A phenylalanine on a β-strand of protein impA is the landmark of this bacterial target's binding site. Together with a second phenylalanine, it forms a hydrophobic patch beside an open strand edge, where a 91-residue minibinder docks. The structures and binding effects described here all come from computation, and none has been measured.

Target sequence: MKISRQTIQAGITGFESPANEYIDVALSLDELLIQRNSATFIGQARGHSMTGFGIFNGDLLIVDRAAPRSNFDIVVATLNGEFICKSIDRENRMLISACPERKIYLLMPDDDYQEEGIVISSVRLHRKLSRGR

Starting binder: SAEEIAELQAKNEAFLAALEKKAKEKGLTPQEEKLRKNFREAIEGPSPFVELTGPFSTSDDSVTFIAPRGSLQAYEILDIMRQRFLRLLER

A model of the two together, with the target as the first chain:
């Protein structure tokens, strides 16, 4: 299957010519979305706390456990026994959500917080996946 | 690796067996029941994919992990859940 991985350009740079990026390239979504297969989990977001970061209820999350850490990464973590998805301010130890207003949770010393991986991409399915495929 | 899968599988099956024994003898907390359900479904369920939620989930604002049944990813997520639950009990 041949598709142009760069002909699909949406957002604020929509004035650039998509044809500059158009080439016939055989593209596997695994190769595009998963950089470290042995270190990647698939999550599904529940709820609406991250819509301001473009993550909506039901989105699939590509969680890379080995990705280099950066401040304000979108992470999947455990917080007090719950798996959560938030942006992290590592310097100030704050979890940040946006729906669409930003909200901050200050990590306290007695919180049981463990970062599990970095969300390197998300996938929104507009149709239900076929079972067993 | 096959060795990693076998090691994690053994740990997860032993943990499920311990939860099943506790359930019969003493009963389980709601969080332990959720862990038992997660482990039982991941190990014994009929679906080709497993969906795993945290044992202390109190809201619908969360992440559910999805992995093929019997995969390394599924066993790793179960091991994470086991470790996090035990860690909370020790605090």
């Amino acid at each position: 299957m041949k598709i142009s991985r760069q002909t699909i350009q949406a957002g604020i740079t929509g004035f650039e010519s998509p044809a500059n990026e158009y080439i016939d390239v055989a593209l596997s979504l695994d190769e595009l979305l998963i950089q470290r297969n042995s270190a990647t989990f698939i999550g599904q977001a529940r709820g609406h706390s991250m819509t301001g970061f473009g993550i909506f209820n039901g989105d699939l999350l590509i969680v890379d456990r080995a990705a280099p850490r950066s401040n304000f990464d979108i992470v999947v973590a455990t917080l007090n026994g719950e798996f959560i998805c938030k942006s992290i301010d590592r310097e100030n130890r704050m979890l940040i959500s946006a729906c669409p207003e930003r909200k901050i949770y200050l990590l306290m010393p007695d919180d049981d917080y463990q970062e599990e991986g970095i969300v390197i991409s998300s996938v929104r399915l507009h149709r239900k996946l076929s079972r067993g495929r | 690796s096959a060795e990693e899968i076998a090691e994690l599988q053994a740990k997860n099956e032993a943990f499920l067996a311990a939860l099943e024994k506790k359930a019969k003898e003493k009963g389980l907390t709601p969080q332990e029941e959720k862990l038992r359900k997660n482990f039982r479904e991941a190990i014994e369920g009929p679906s080709p994919f497993v969906e795993l939620t945290g044992p202390f989930s109190t809201s619908d604002d969360s992440v559910t992990f999805i992995a093929p049944r019997g995969s390394l990813q599924a066993y790793e997520i179960l091991d994470i859940m086991r470790q996090r639950f035990l860690r909370l009990l020790e605090r």

The landmark is target F41 and its partner is F83. Binder residues 62 to 66 pair as a strand with target I42, Q44 and R46, laying V63 and F65 into the patch. The binder's third helix covers the aromatic rings with I77, I80 and M81, while the loop ahead of the strand reaches target G81, E82 and K86. Edits always refer to the binder, and each mutant is compared with the parent sequence, the best design up to that point.

If the binder takes on S62D/F65Y/I80M, its engagement will likely be severely impaired. No reliable pose emerges. Binder F65 and I80 both lie against target F41 and F83, where a tyrosine hydroxyl may be hard to bury, but the effects of these edits cannot be separated.

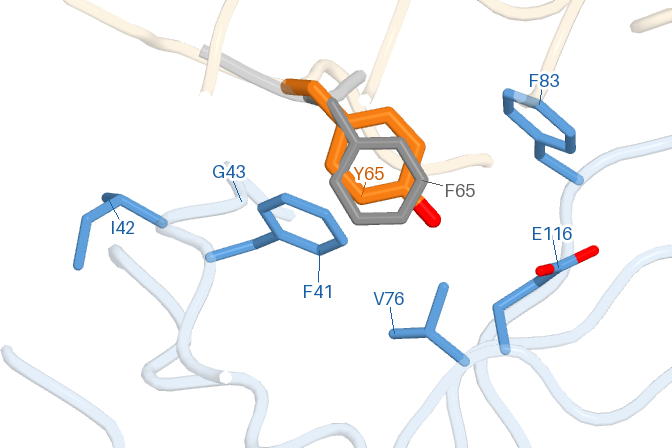
F65Y near target F41, V76 and F83, with the old side chain gray, the new one orange and the target blue. The close-ups each come from a single predicted structure, whose polar contacts are dashed; the discussion ignores those that don't recur across predictions.

Predicted binding by the G54E mutant falls far behind that of the parent sequence. The loop glycine only grazes target G81 and F83, yet with glutamate the model cannot place the binder confidently. A long acid may sit poorly so near target E82.

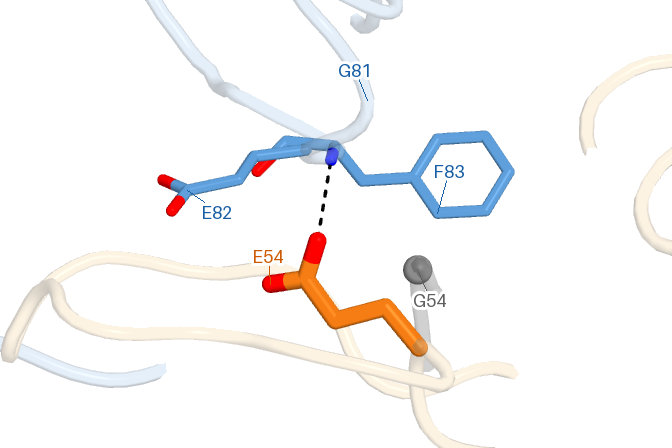
G54E beside target G81, E82 and F83.

For S59N/F65R/Q73E, the prediction is much weaker binding, with no dependable pose. Binder S59 hydrogen-bonds to target E82 in the parent, and Q73 rests on target F41. My chief suspect is the arginine, which would put a charge into the hydrophobic patch, though it is not tested alone.

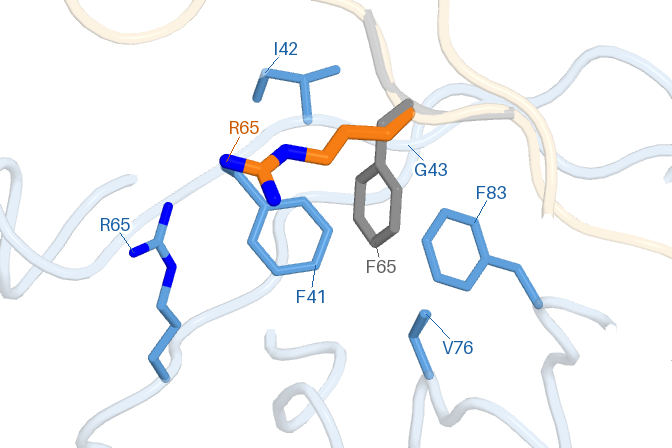
F65R with target F41, V76, F83 and R65.

With G54S/F56Y/R91K, engagement will likely be enhanced. The small, polar S54 hydrogen-bonds to the backbone of target G81 and packs on F83, while binder S57 gains a hydrogen bond to target E82. Y56 still leans on G81 but without the old backbone bond, and K91 gives up the arginine's hold on target D110 and D112. Better loop anchoring may outweigh those losses. All three edits carry forward.

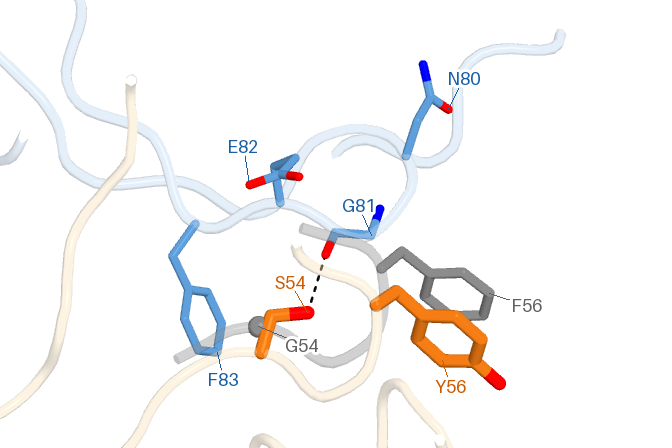
F56Y and G54S against target N80, G81, E82 and F83.

The S59G/E76Q mutant surpasses the parent in predicted binding, and both edits are kept. Binder Q76 still packs on target F41, although the glutamate's salt bridge to target R65 is gone. Position 59 shifts its light touch from target E82 to R46, and binder D61 gains a backbone hydrogen bond to R46 as D60 loses one to target G47. Glycine may let the loop settle differently.

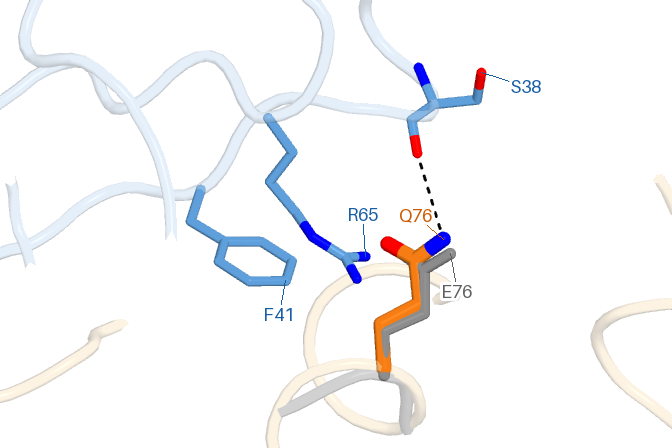
E76Q near target S38, F41 and R65.

In the case of L52K/D61L, computed binding worsens sharply and the pose becomes uncertain. Binder L52 hardly reaches target F83, whereas D61 hydrogen-bonds to target S49 and forms a salt bridge with K86. Leucine can do neither, which plausibly explains part of the loss.

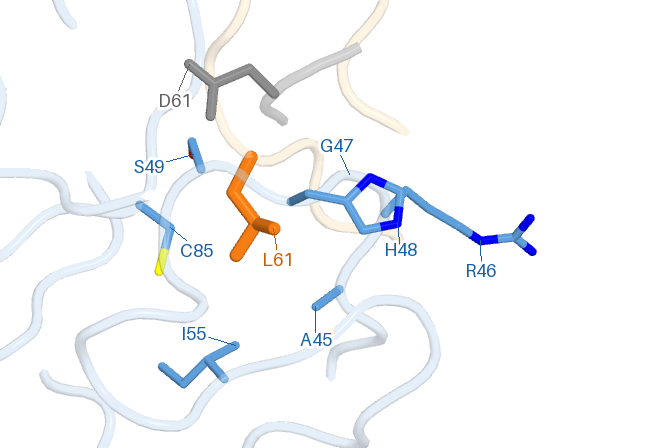
D61L among target R46, G47, S49 and C85.

Should the binder acquire Y56P, its engagement is expected to suffer badly. The tyrosine's packing on target G81 gives way to a glancing contact with E82. Binder S54 and D61 also lose their hydrogen bonds to the target backbone, suggesting that proline's rigid ring distorts the wider loop.

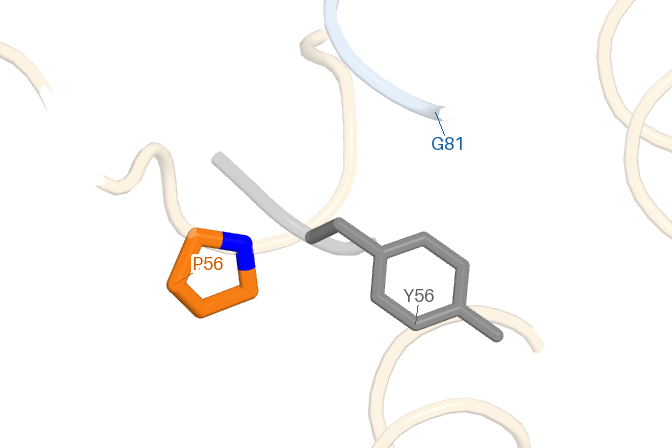
Y56P next to target G81.

Modelled binding by S54E/D60Y trails the parent by a wide margin, without a trustworthy pose. Binder D60 only brushes target R46 and G47, but S54 holds onto target G81 and F83. The result echoes the earlier glutamate at 54, although the tyrosine may contribute.

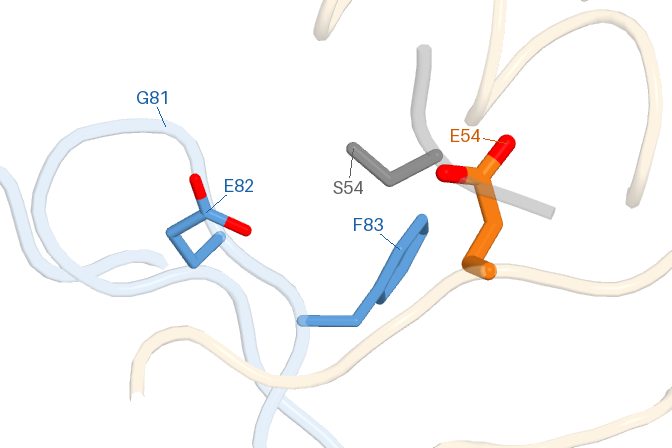
S54E beside target G81, E82 and F83.

The forecast for G59D/I80R is weaker binding. Binder D59 makes little contact. R80 leaves target F41 to pack on Q114 and form a salt bridge with E116, but this brings it near the like charge of target R65. Binder D61 also loses its bridge to target K86.

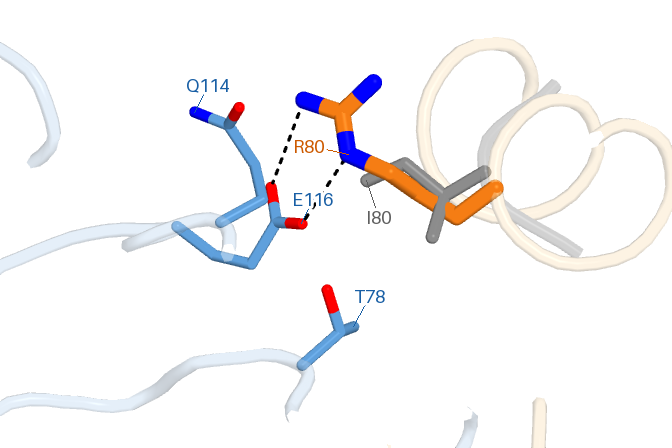
I80R with target T78, Q114 and E116, the old binder laid onto the new pose.

If S54F is introduced, engagement will likely be greatly impaired. No convincing pose is found. Phenylalanine cannot make a side-chain hydrogen bond to target G81, and its bulk may unsettle the loop beside target F83.

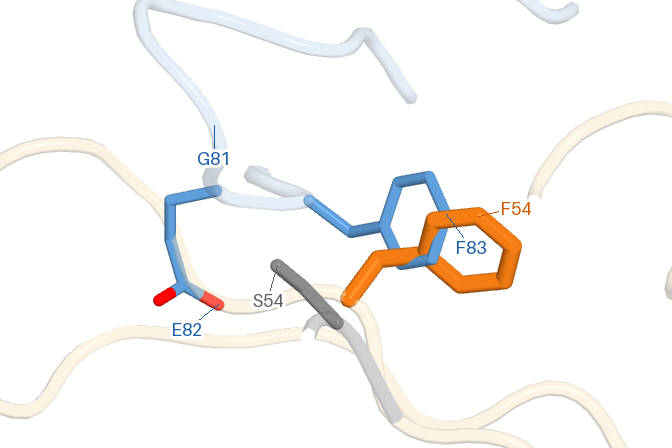
S54F near target G81, E82 and F83, the mutant laid onto the parent's pose.

The S57N/D60R/S62W mutant is predicted to bind far less well than the parent, and its placement is unresolved. Binder S57 hydrogen-bonds to target E82, and S62 packs on that residue while pairing with target R46. Tryptophan could crowd this junction, though any of the edits might be responsible.

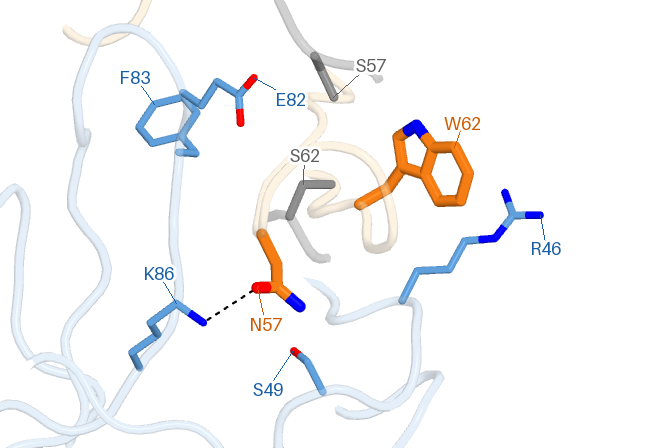
S62W and S57N among target R46, S49, E82 and K86.

As for S54F/Y75L/Q76E, predicted binding declines. Here binder F54 does find room, against target T78, G81, E82 and F83, so the ring is not strictly excluded. E76 restores the salt bridge to target R65, and position 75 has no lasting contact either way. These gains apparently fail to offset the lost hydrogen bonds from binder 54 to G81 and from D61 to target R46.

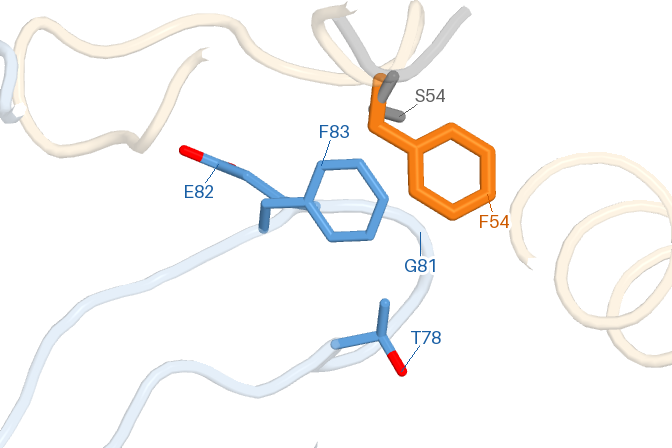
S54F against target T78, G81, E82 and F83.

Given S54F/Q76P, the binder will likely engage much more poorly. The model offers no firm pose. Besides removing the serine's hydrogen bond, this mutant puts proline into the helix where binder Q76 meets target F41, which could disrupt the helical backbone.

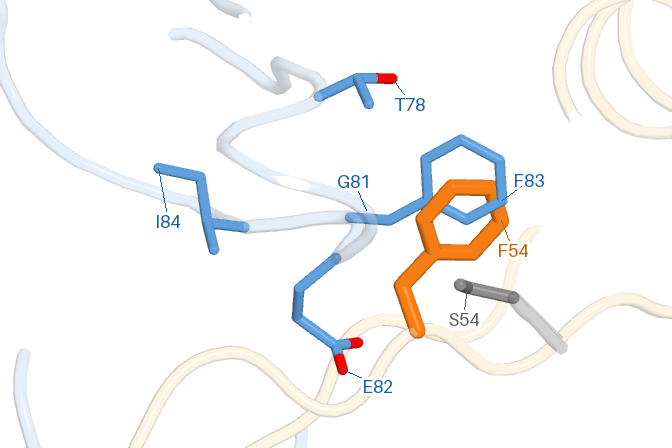
S54F with target T78, G81, E82 and F83, the mutant laid onto the parent's pose.

Computed binding by I80R alone falls short of the parent's. The arginine again trades target F41 for Q114 and E116, close to target R65, and binder D61 again lets go of target K86. I infer that the new salt bridge does not repay the lost packing and likely repulsion.

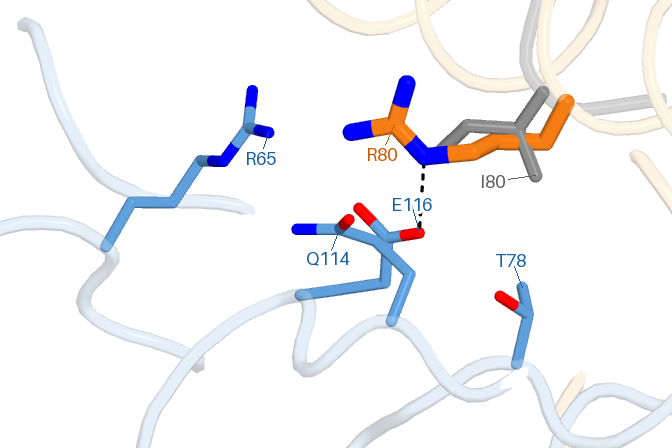
I80R near target R65, T78, Q114 and E116, the old binder laid onto the new pose.

For E7R, predicted binding improves, and the edit joins the parent sequence. Neither side chain makes steady contact with the target from the binder's first helix. Binder I80 picks up packing on target F83, and R87 on target D112, but the contacts do not explain how so remote an edit helps.

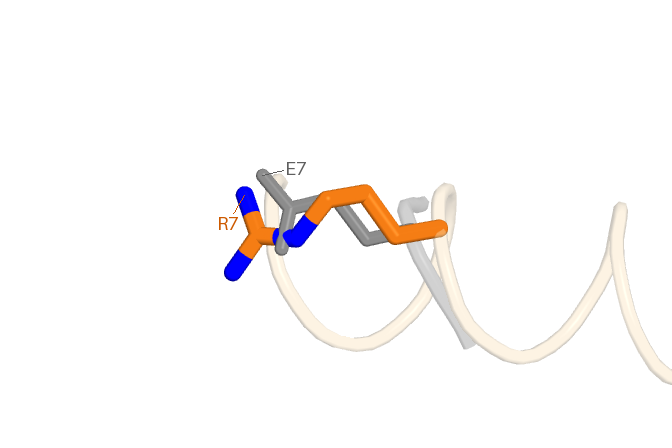
E7R, with no target residue close enough to draw.

If the binder takes on I5V/K21A, its engagement will likely be preserved. Both positions lie in the first helix and make no persistent contact before or after. The parent sequence stays as it is.

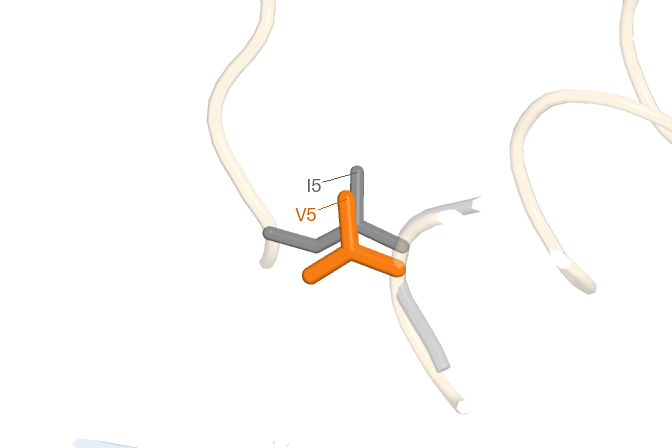
I5V, with no target residue near enough to show.

The S62I/M81Q/L88I mutant lags far behind the parent in predicted binding. Binder I62 keeps the backbone pairing with target R46, and Q81 still meets target F83, though with a more polar side chain. I88 largely slips off target N80 and D112, and binder D61 loses its bridge to target K86. Several losses may be adding up.

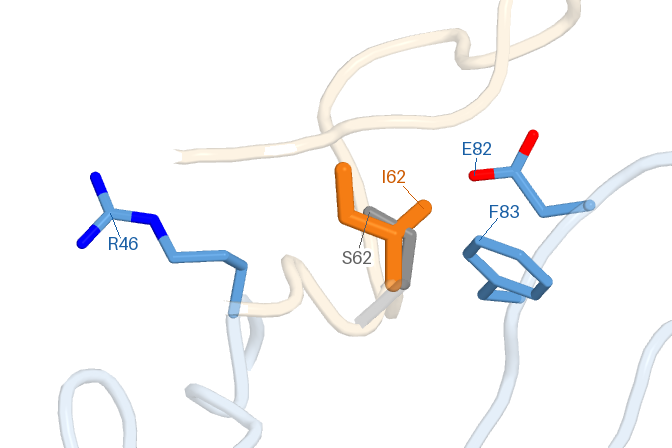
S62I beside target R46, E82 and F83.

In the case of Q76S, modelled binding holds about level, and the glutamine is retained. Serine still touches target F41 but drops the hydrogen bond that Q76 makes to target R65 in the current parent. Binder R84 gains one to target T78. The link to R65 seems dispensable.

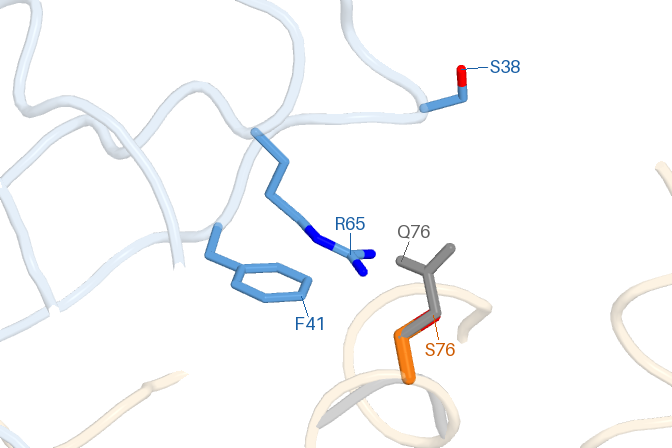
Q76S near target S38, F41 and R65.

With D61Y/F65L, engagement will likely be much reduced. Binder Y61 packs broadly on target R46, G47, S49, M50 and C85, but forfeits the aspartate's hydrogen bonds and salt bridge. L65 reaches target F41 and F83 but no longer V76. Lost polar anchoring and a less completely filled patch may both matter.

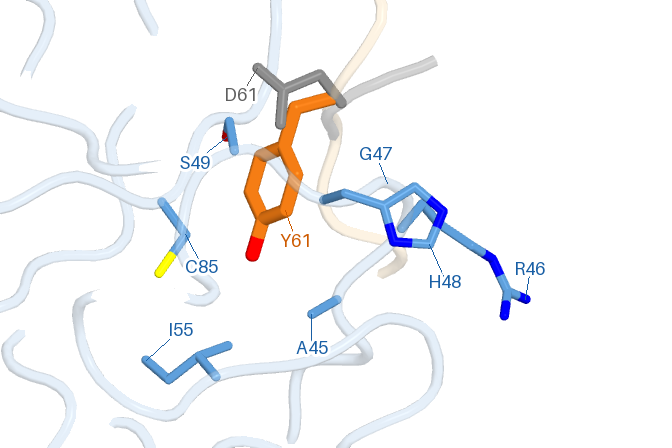
D61Y among target R46, G47, S49 and C85.

The best design overall carries E7R/G54S/F56Y/S59G/E76Q/R91K. It is predicted to bind far better than the starting binder, with a confidently modelled interface.

Final binder: SAEEIARLQAKNEAFLAALEKKAKEKGLTPQEEKLRKNFREAIEGPSPFVELTSPYSTGDDSVTFIAPRGSLQAYQILDIMRQRFLRLLEK

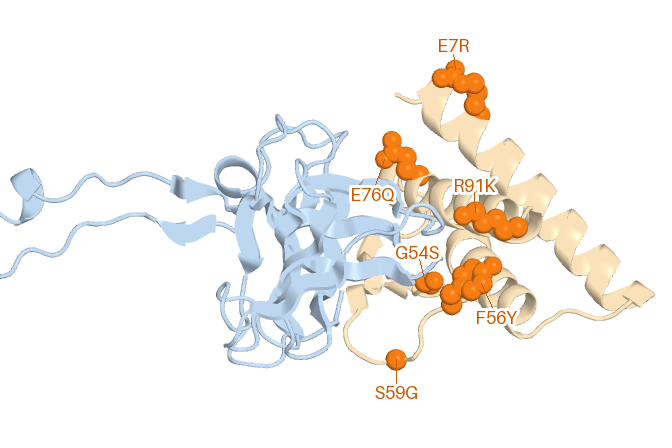
The final complex, with the target pale blue, the binder pale orange and the side chains that differ from the start as orange spheres.

For this target, the predictions favor a binder strand paired with I42, Q44 and R46, and hydrophobic side chains covering F41, V76 and F83. In the binder, that means V63 and F65 backed by I77, I80 and M81. Arginine at 80 is disfavored even with a new salt bridge. Every replacement of binder F65 or S62 fares poorly, although always alongside other edits.

In the binder's loop, the predictions favor a small hydrogen-bonding serine at 54 to meet target G81, an aromatic ring at 56, and aspartate at 61 to engage target S49 and K86. Glycine suits 59, at least when paired with Q76. Avoid glutamate or phenylalanine at 54 and proline at 56, and be wary of hydrophobic replacements at 61.

Along the binder's third helix, either glutamine or serine serves at 76, while R84 and R87 complement target E116 and D112, and L88 packs on target N80 and D112. Away from the interface, the predictions favor arginine at binder position 7, for reasons the contacts leave open.